# Designing a minibinder against pyridoxamine 5'-phosphate oxidase

The target is pyridoxamine 5'-phosphate oxidase from the Terrabacteria group.

Target sequence: MRRSCRVTGRRAAGLPDGQTRRMDRLSRETIIWLATTRADGRPHLTPIWFVWSGERAWICTSARNVKAHALRRDPRVIISLESGTRPLVGEGIAYAYVRPYPPAVREAFIAKFDWDIDVDDDEGVFDALFEIEVIRWVLGAPVSDAPTDD

Starting minibinder: SSLGYFKMTSKQKAAAWKRTAKFLLAIVDNPEYRKELEKILKILEDMERKGKVNEKELKYAQKVARKILNAL

Folding the sequences together gives this model.
Amino acid sequence: MRRSCRVTGRRAAGLPDGQTRRMDRLSRETIIWLATTRADGRPHLTPIWFVWSGERAWICTSARNVKAHALRRDPRVIISLESGTRPLVGEGIAYAYVRPYPPAVREAFIAKFDWDIDVDDDEGVFDALFEIEVIRWVLGAPVSDAPTDD
Amino acid sequence: SSLGYFKMTSKQKAAAWKRTAKFLLAIVDNPEYRKELEKILKILEDMERKGKVNEKELKYAQKVARKILNAL
Repeated sequence: MRRSCRVTGRRAAGLPDGQTRRMDRLSRETIIWLATTRADGRPHLTPIWFVWSGERAWICTSARNVKAHALRRDPRVIISLESGTRPLVGEGIAYAYVRPYPPAVREAFIAKFDWDIDVDDDEGVFDALFEIEVIRWVLGAPVSDAPTDD
Repeated sequence: SSLGYFKMTSKQKAAAWKRTAKFLLAIVDNPEYRKELEKILKILEDMERKGKVNEKELKYAQKVARKILNAL
């Protein structure tokens, strides 16, 4: 098995409207800032395209990229959307995948980016897929709804 | 299933790739990358101005933005 291992909204209506808005942002926004740890312990912080699928962030990059090397060495990450005035920041753990990639994730990248991550093209080789499980939302956390339905 | 999938129209893709290209131009110093980004930005701005999307050019812009962004 590849794994790699929260409200009803806090609004007047009791519905998870705040949670819905955060999920809409994760679905619609295209860039997260990804913080990783280099071999010497220094942080690395760069932007990357992502999809939000199965309550996980997914990123795909080259296996030779600094961030891929960093994640294989130390899977701890922080992810952040771009807005500082409406922050959404999570601490997470990355899990590496090899091809062939999960079909649902392939479809999510195709739908959002017109990008089949399981197919190389002449502009690059993107042979490192990571699933990011958010362990803790540290800023702008979703409403505390214990189960999520995916 | 399409649950959780966000699907963009061609017009939405053009806007998203333009935003990515502008973002990358603000931070990338590599002159070859900057030239590629300026080219796709012009292509995407022309699509927006004309109100017409050329799918081949849209795909080319996507590939360039993807390559350079993932090189960071």

Every structure and every effect on binding described here comes from computation, not from an experiment.

## The first helix and the N-terminal loop

The first variant, p.Arg19Glu, ranks about level with the starting design. In the binder's first helix, Arg19 only grazes target Thr30, and glutamate finds no lasting partner, so reversing the charge seems to disturb little. The starting design remains the parent sequence, the leading design on which each variant is built and against which it is judged.

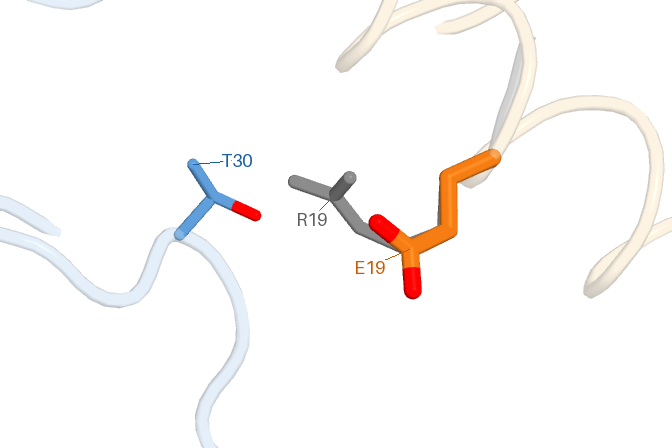
The p.Arg19Glu replacement near target Thr30, with the old side chain in gray, the new one in orange and target residues in blue. Each close-up shows one of several predicted models, with close polar atoms joined by dashes; the text follows the consensus of the predictions, so the two can differ.

Combining p.Phe6Trp with p.Lys63Asn is predicted to weaken binding. The binder's loop residue Phe6 rests against target Ser27 and Arg28, whereas the larger tryptophan meets Met23 and Arg28. In the third helix, Asn63 still touches target Glu123 but, being neutral, gives up lysine's salt bridge to Asp122. Hydrogen bonds from binder Met8, Thr20 and Gln62 also disappear. Either replacement could be responsible, and neither is kept.

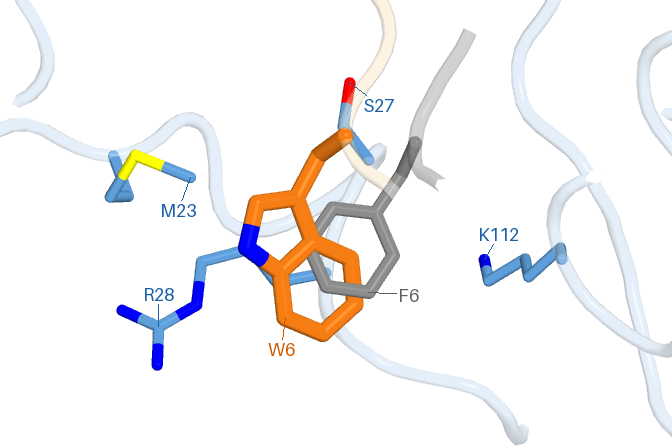
The p.Phe6Trp replacement with target Met23, Ser27, Arg28 and Lys112.

With p.Tyr5Arg, predicted affinity is essentially unchanged. The binder's Tyr5 lies along target Ala104, Glu107 and Ala108 and hydrogen-bonds to the Ala104 backbone. Arginine holds none of these contacts, although far away binder Asn70 now touches target Thr61. The tyrosine appears dispensable, but the parent sequence stays as it is.

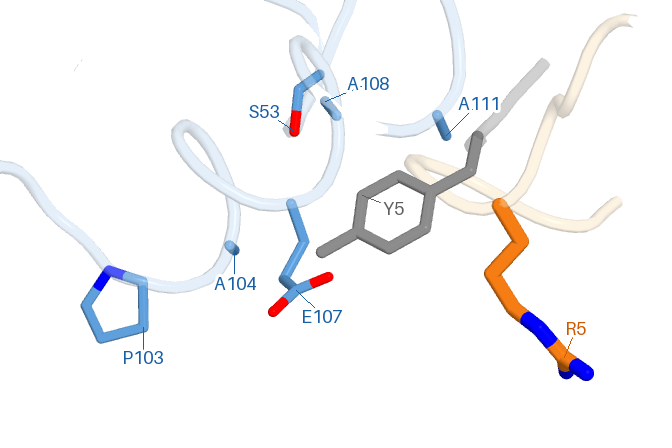
The p.Tyr5Arg replacement near target Ala104, Glu107, Ala108 and Ala111.

## The third helix and the backbone around target Lys112

The variant p.Arg66Lys neither rises nor falls appreciably in the ranking and is not adopted. Like arginine, lysine at this third-helix position lays its chain against target Trp49, Trp115 and Phe126 and forms a salt bridge with Asp121. Both offer a greasy stem with a positive tip, a natural match for aromatic rings next to an acid.

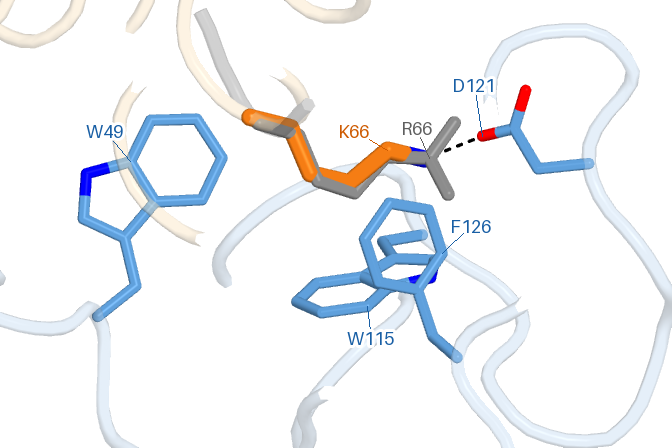
The p.Arg66Lys replacement among target Trp49, Trp115, Asp121 and Phe126.

Together, p.Lys13Arg and p.Asn70Asp are predicted to strengthen binding. In the binder's first helix, Lys13 only brushes target Asp114. Arginine settles against Phe113 and Asp114 and hydrogen-bonds to the backbone of Ile110, Ala111 and Lys112. Its guanidinium group is well suited to the exposed carbonyls at the end of a helix.

In the binder's third helix, Asp70 keeps asparagine's contacts with target Asn65 and Phe126, and adds hydrogen bonds to target Thr61 and, through its backbone, target Lys67. Binder Thr20 loses its hydrogen bond to target Trp49. This variant alone cannot divide the credit, and both replacements enter the parent sequence.

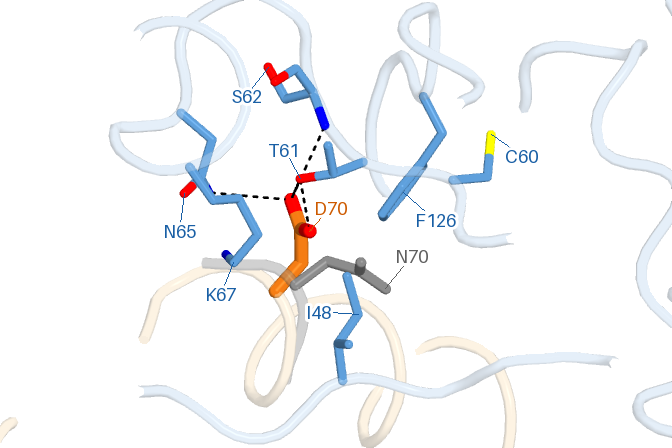
The p.Asn70Asp replacement with target Thr61, Ser62, Asn65, Lys67 and Phe126.

On the new parent sequence, p.Arg66Lys again leaves predicted affinity about where it was. Lysine reproduces the contacts with target Trp49, Trp115, Phe126 and Asp121, while binder Asp70 picks up a salt bridge to target Lys67. Arg66 stays, though the two basic residues look interchangeable here.

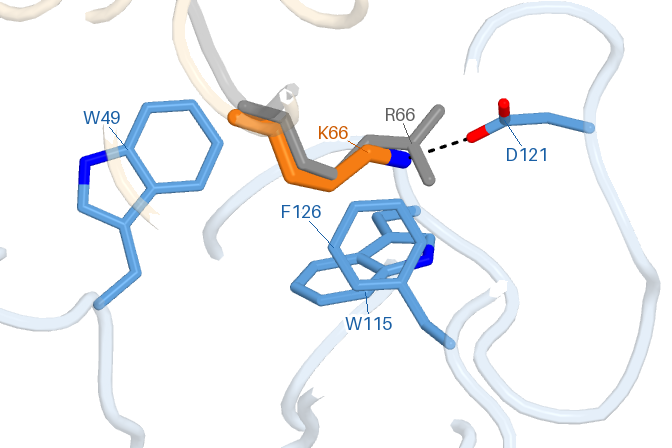
The p.Arg66Lys replacement beside target Asp121, Trp49, Trp115 and Phe126.

The pair p.Phe6Met and p.Lys67Arg ranks lower and is dropped. Methionine touches target Ser27 and Arg28 just as phenylalanine does. In the third helix, binder Arg67 preserves the salt bridge to target Glu123 but fits less closely against it. Binder Arg13 also loses touch with target Phe113, and binder Lys63 with target Asp121. These modest shifts do not clearly explain the result.

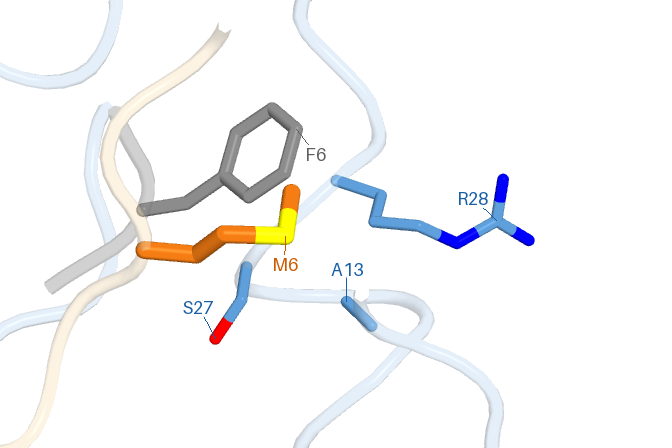
The p.Phe6Met replacement with target Ala13, Ser27 and Arg28.

Reverting position 70 with p.Asp70Asn makes little difference to the ranking. Asparagine still hydrogen-bonds to target Thr61 and Asn65 and touches Phe126, though the backbone bond to target Lys67 goes. This variant differs from the starting design only by Arg13, which suggests that the arginine supplies most of the earlier gain. The parent sequence retains Asp70.

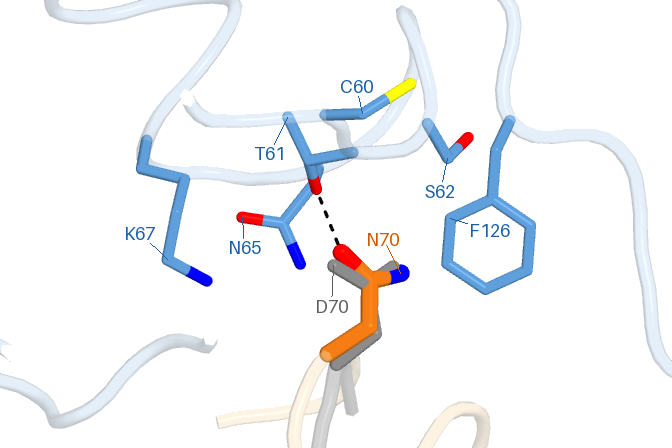
The p.Asp70Asn replacement with target Thr61, Asn65, Lys67 and Phe126.

The replacement p.Arg13Trp is computed to be unfavorable. Tryptophan lies against target Lys112, Phe113 and Asp114 and keeps the hydrogen bond to the Lys112 backbone, but those to Ile110 and Ala111 are lost. Binder Thr20 regains its bond to target Trp49, while binder Phe6 leaves target Arg28. Bulk apparently cannot substitute for arginine's spread of hydrogen-bond donors, so Arg13 stays.

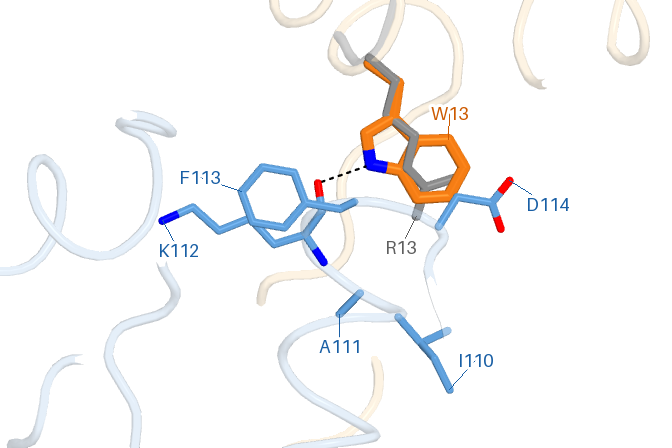
The p.Arg13Trp replacement along target Ile110, Ala111, Lys112, Phe113 and Asp114.

## Target Glu82 and the strand carrying Trp49

Predicted affinity hardly moves with p.Arg19Ala. In this parent sequence, binder Arg19 forms a salt bridge with target Glu82, which alanine is too short and too nonpolar to replace. Given the similar result with glutamate, the bridge probably adds little, as is common for exposed ion pairs. The variant is set aside.

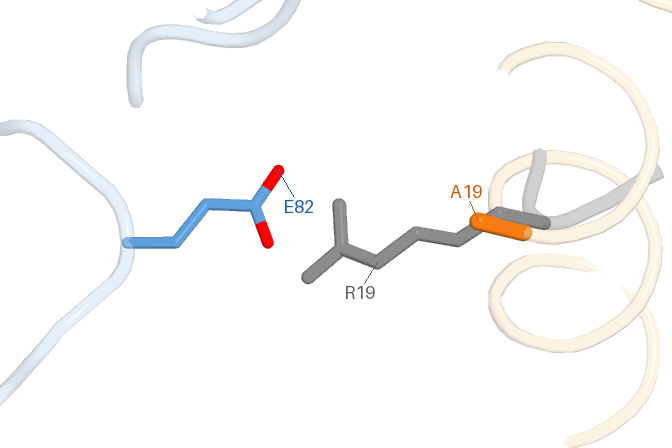
The p.Arg19Ala replacement near target Glu82.

The variant carrying p.Arg66His and p.Leu69Tyr ranks far lower. In the parent sequence, binder Arg66 spans the target's aromatic cluster and Asp121, while binder Leu69, a helical turn away, sits on target Pro47, Ile48 and Trp49. The variant cannot be placed reliably on the target, so its contacts are unknown. Histidine is shorter and mostly neutral, and tyrosine may crowd the strand, but their effects cannot be separated. Both are discarded.

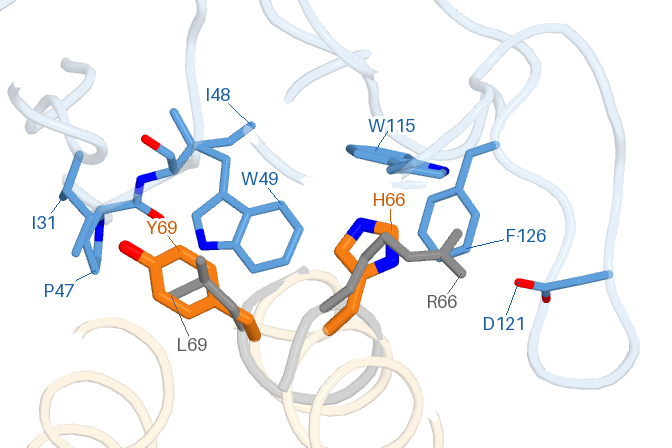
The p.Arg66His and p.Leu69Tyr replacements with target Pro47, Ile48, Trp49, Trp115, Asp121 and Phe126.

## The binder's two ends

Pairing p.Lys7Glu with p.Asp70Glu gives about the same predicted affinity as the parent sequence. In the binder's loop, Glu7 keeps lysine's contact with target Ala111 and adds a salt bridge to target Arg6 and a backbone hydrogen bond to Val7. Binder Glu70 retains target Thr61 and Phe126, and its longer side chain also bonds to Asn65 and the Ser62 backbone. The extra polar contacts bring no clear benefit, perhaps because they displace equally good bonds to water, and the pair is not retained.

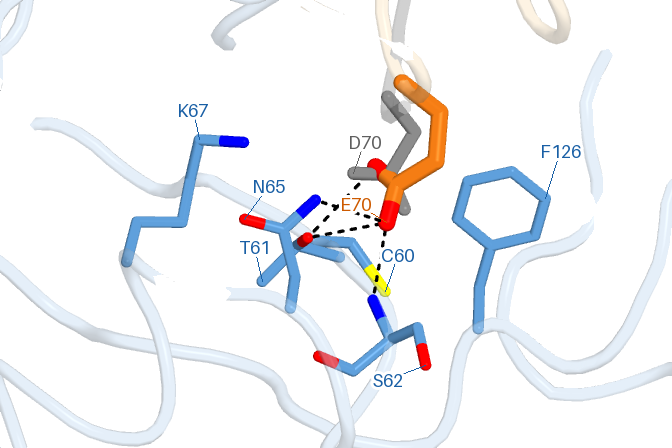
The p.Asp70Glu replacement with target Thr61, Ser62, Asn65, Lys67 and Phe126.

The smaller side chain of p.Asp70Ser is likewise computed to be neutral. Serine hydrogen-bonds to target Thr61, keeps the backbone bond to Asn65 and touches Phe126. The backbone bond to target Lys67 now comes from binder Leu72. Asp70 remains, although the site seems to need no particular charge.

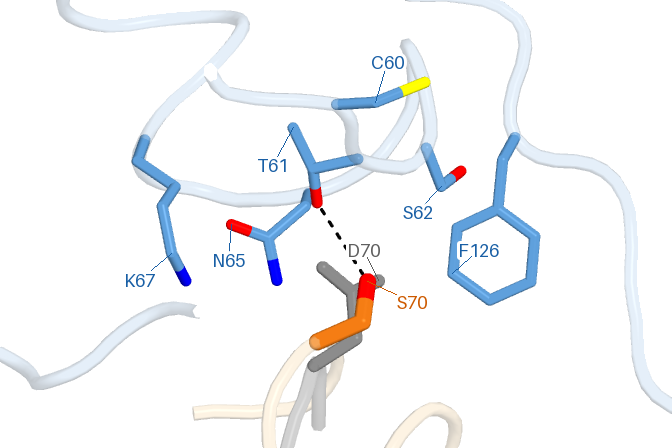
The p.Asp70Ser replacement near target Thr61, Asn65, Lys67 and Phe126.

At the binder's C-terminus, p.Leu72Met ranks alongside the parent sequence and is not taken up. Leucine and methionine both cover target Thr46 and Pro47, so this patch seems to accept either medium-sized hydrophobic side chain.

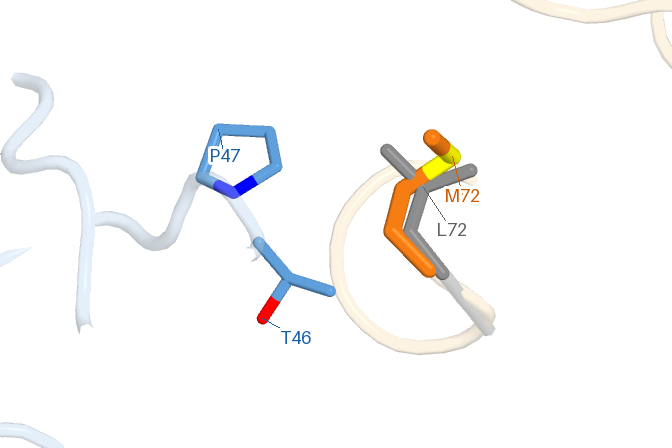
The p.Leu72Met replacement against target Thr46 and Pro47.

## Both helices around target Pro47 and Trp49

Introducing p.Arg13Gly and p.Leu69Ala is predicted to weaken binding sharply. No dependable bound structure emerges. Glycine removes the side chain that bonds to the target backbone from Ile110 to Lys112, and may also loosen the first helix. Alanine removes most of the surface that covers target Pro47, Ile48 and Trp49. Either loss could matter, and the parent sequence keeps both original residues.

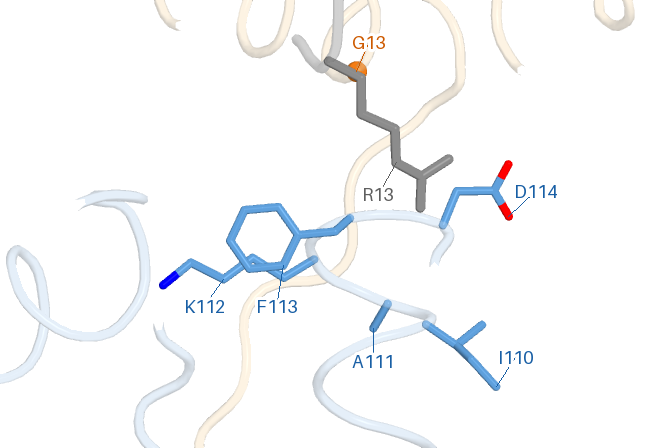
The p.Arg13Gly replacement near target Ile110, Ala111, Lys112, Phe113 and Asp114.

For p.Trp17Tyr, the ranking is nearly unchanged. Both rings nestle between the binder's first helix and target Trp49 and Phe113, and tyrosine adds a hydrogen bond to the Phe113 backbone. Binder Thr20 recovers its bond to target Trp49, while binder Asp70 loses its bond to target Lys67. Either aromatic seems adequate, and Trp17 stays.

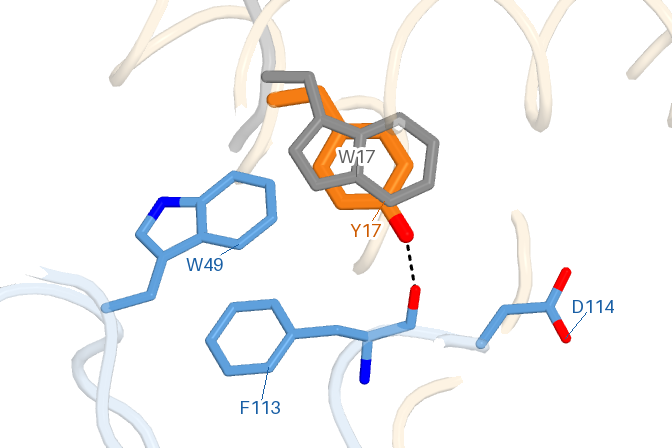
The p.Trp17Tyr replacement with target Trp49, Phe113 and Asp114.

Predicted affinity is higher with p.Phe23Leu. In the parent sequence, binder Phe23 touches target Trp33 and Pro47, and leucine reaches Ile31 as well. Nearby, binder Ile27 now meets target Pro47, and binder Thr20 rests against and hydrogen-bonds to target Trp49. The smaller, branched side chain may let the first helix seat more snugly on this hydrophobic patch. The gain comes despite lost contacts along the third helix, including the salt bridge from binder Lys67 to target Glu123. Leu23 joins the parent sequence.

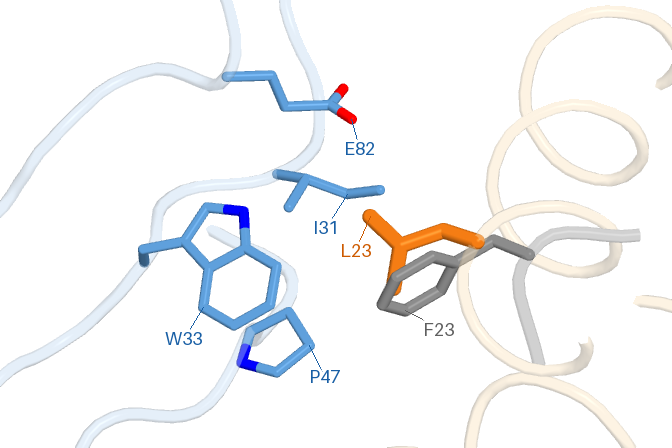
The p.Phe23Leu replacement with target Ile31, Trp33, Pro47 and Glu82.

The combination of p.Arg66Glu and p.Leu69Val is computed to be strongly unfavorable. Binder Glu66 touches target Trp49 and Trp115 but loses Phe126, and it puts a negative charge beside Asp121 where there was a salt bridge. The shorter Val69 reaches only target Ile48, leaving Pro47 and Trp49. Binder Arg13, Thr20 and Gln62 also lose hydrogen bonds. Repulsion and poorer hydrophobic coverage are both plausible causes, and neither replacement is carried forward.

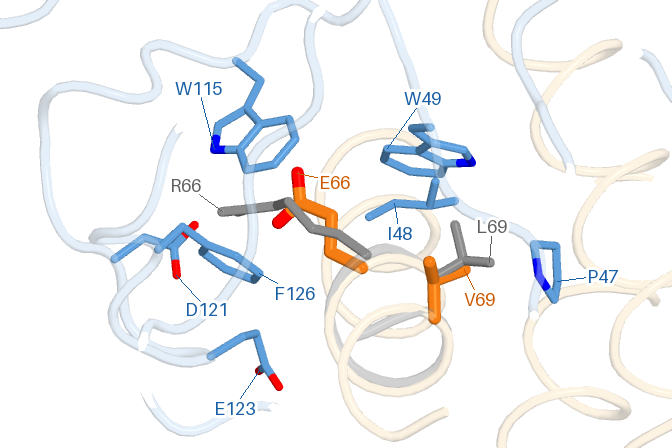
The p.Arg66Glu and p.Leu69Val replacements with target Pro47, Ile48, Trp49, Trp115, Asp121 and Phe126.

With p.Thr20Arg and p.Leu23Tyr, predicted affinity is much lower. Binder Arg20 trades threonine's hydrogen bond to target Trp49 for one to the Lys112 backbone, while lying against Trp49 and Phe113. Binder Tyr23 keeps target Ile31 but leaves Trp33 and Pro47 and hydrogen-bonds to Glu82. The whole binder shifts, gaining polar contacts with target Asp114 and Glu123 but pulling its Phe6 and Lys7 away from their partners. The two larger side chains together may be too much for this face of the helix, and the variant is rejected.

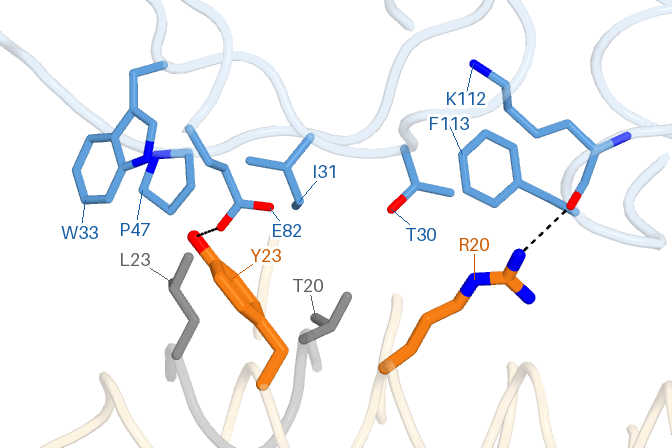
The p.Leu23Tyr and p.Thr20Arg replacements with target Ile31, Trp33, Pro47, Glu82, Lys112 and Phe113.

## What this target wants from a binder

The best design overall carries p.Lys13Arg, p.Phe23Leu and p.Asn70Asp. It ranks far higher than the starting design, and its interface is predicted with confidence.

Final minibinder: SSLGYFKMTSKQRAAAWKRTAKLLLAIVDNPEYRKELEKILKILEDMERKGKVNEKELKYAQKVARKILDAL

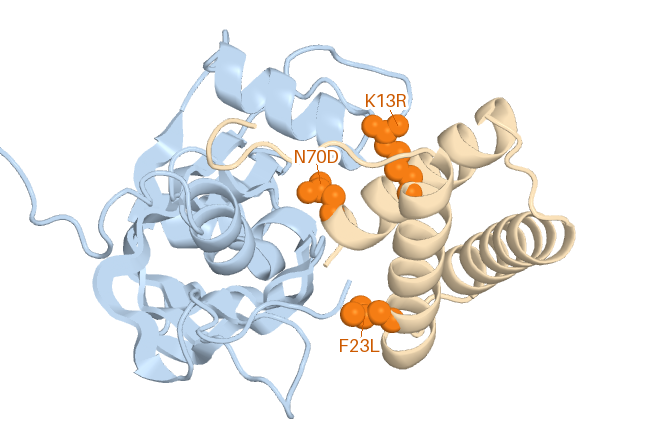
The whole final complex, with the target in pale blue, the binder in pale orange and the side chains that differ from the start as orange spheres.

The predictions favor close hydrophobic coverage of target Ile31, Trp33, Pro47 and Trp49. On the binder, that means leucine in preference to phenylalanine at position 23, tryptophan or tyrosine at 17, and leucine or methionine at 72. Thr20 and Leu69 are worth preserving. Every variant that alters them ranks far lower, although each includes a second replacement.

Around this core, the predictions favor arginine at binder position 13, bonding to the target backbone from Ile110 to Lys112. They also favor a long, basic side chain at 66, either arginine or lysine, to cross target Trp115 and Phe126 and reach Asp121. Position 70 accepts aspartate, asparagine, glutamate or serine, all of which bond to target Thr61. Positions 5 and 19 appear tolerant, while the evidence for keeping Phe6, Lys63 and Lys67 comes only from paired replacements.

The predictions argue against trading Arg13 for a bulky ring, enlarging positions 20 and 23 together, or removing the positive charge at 66 while resizing Leu69. Extra polar contacts at the edges give no clear predicted gain, and the computed advantage seems to lie in a snug hydrophobic center flanked by well-placed basic side chains.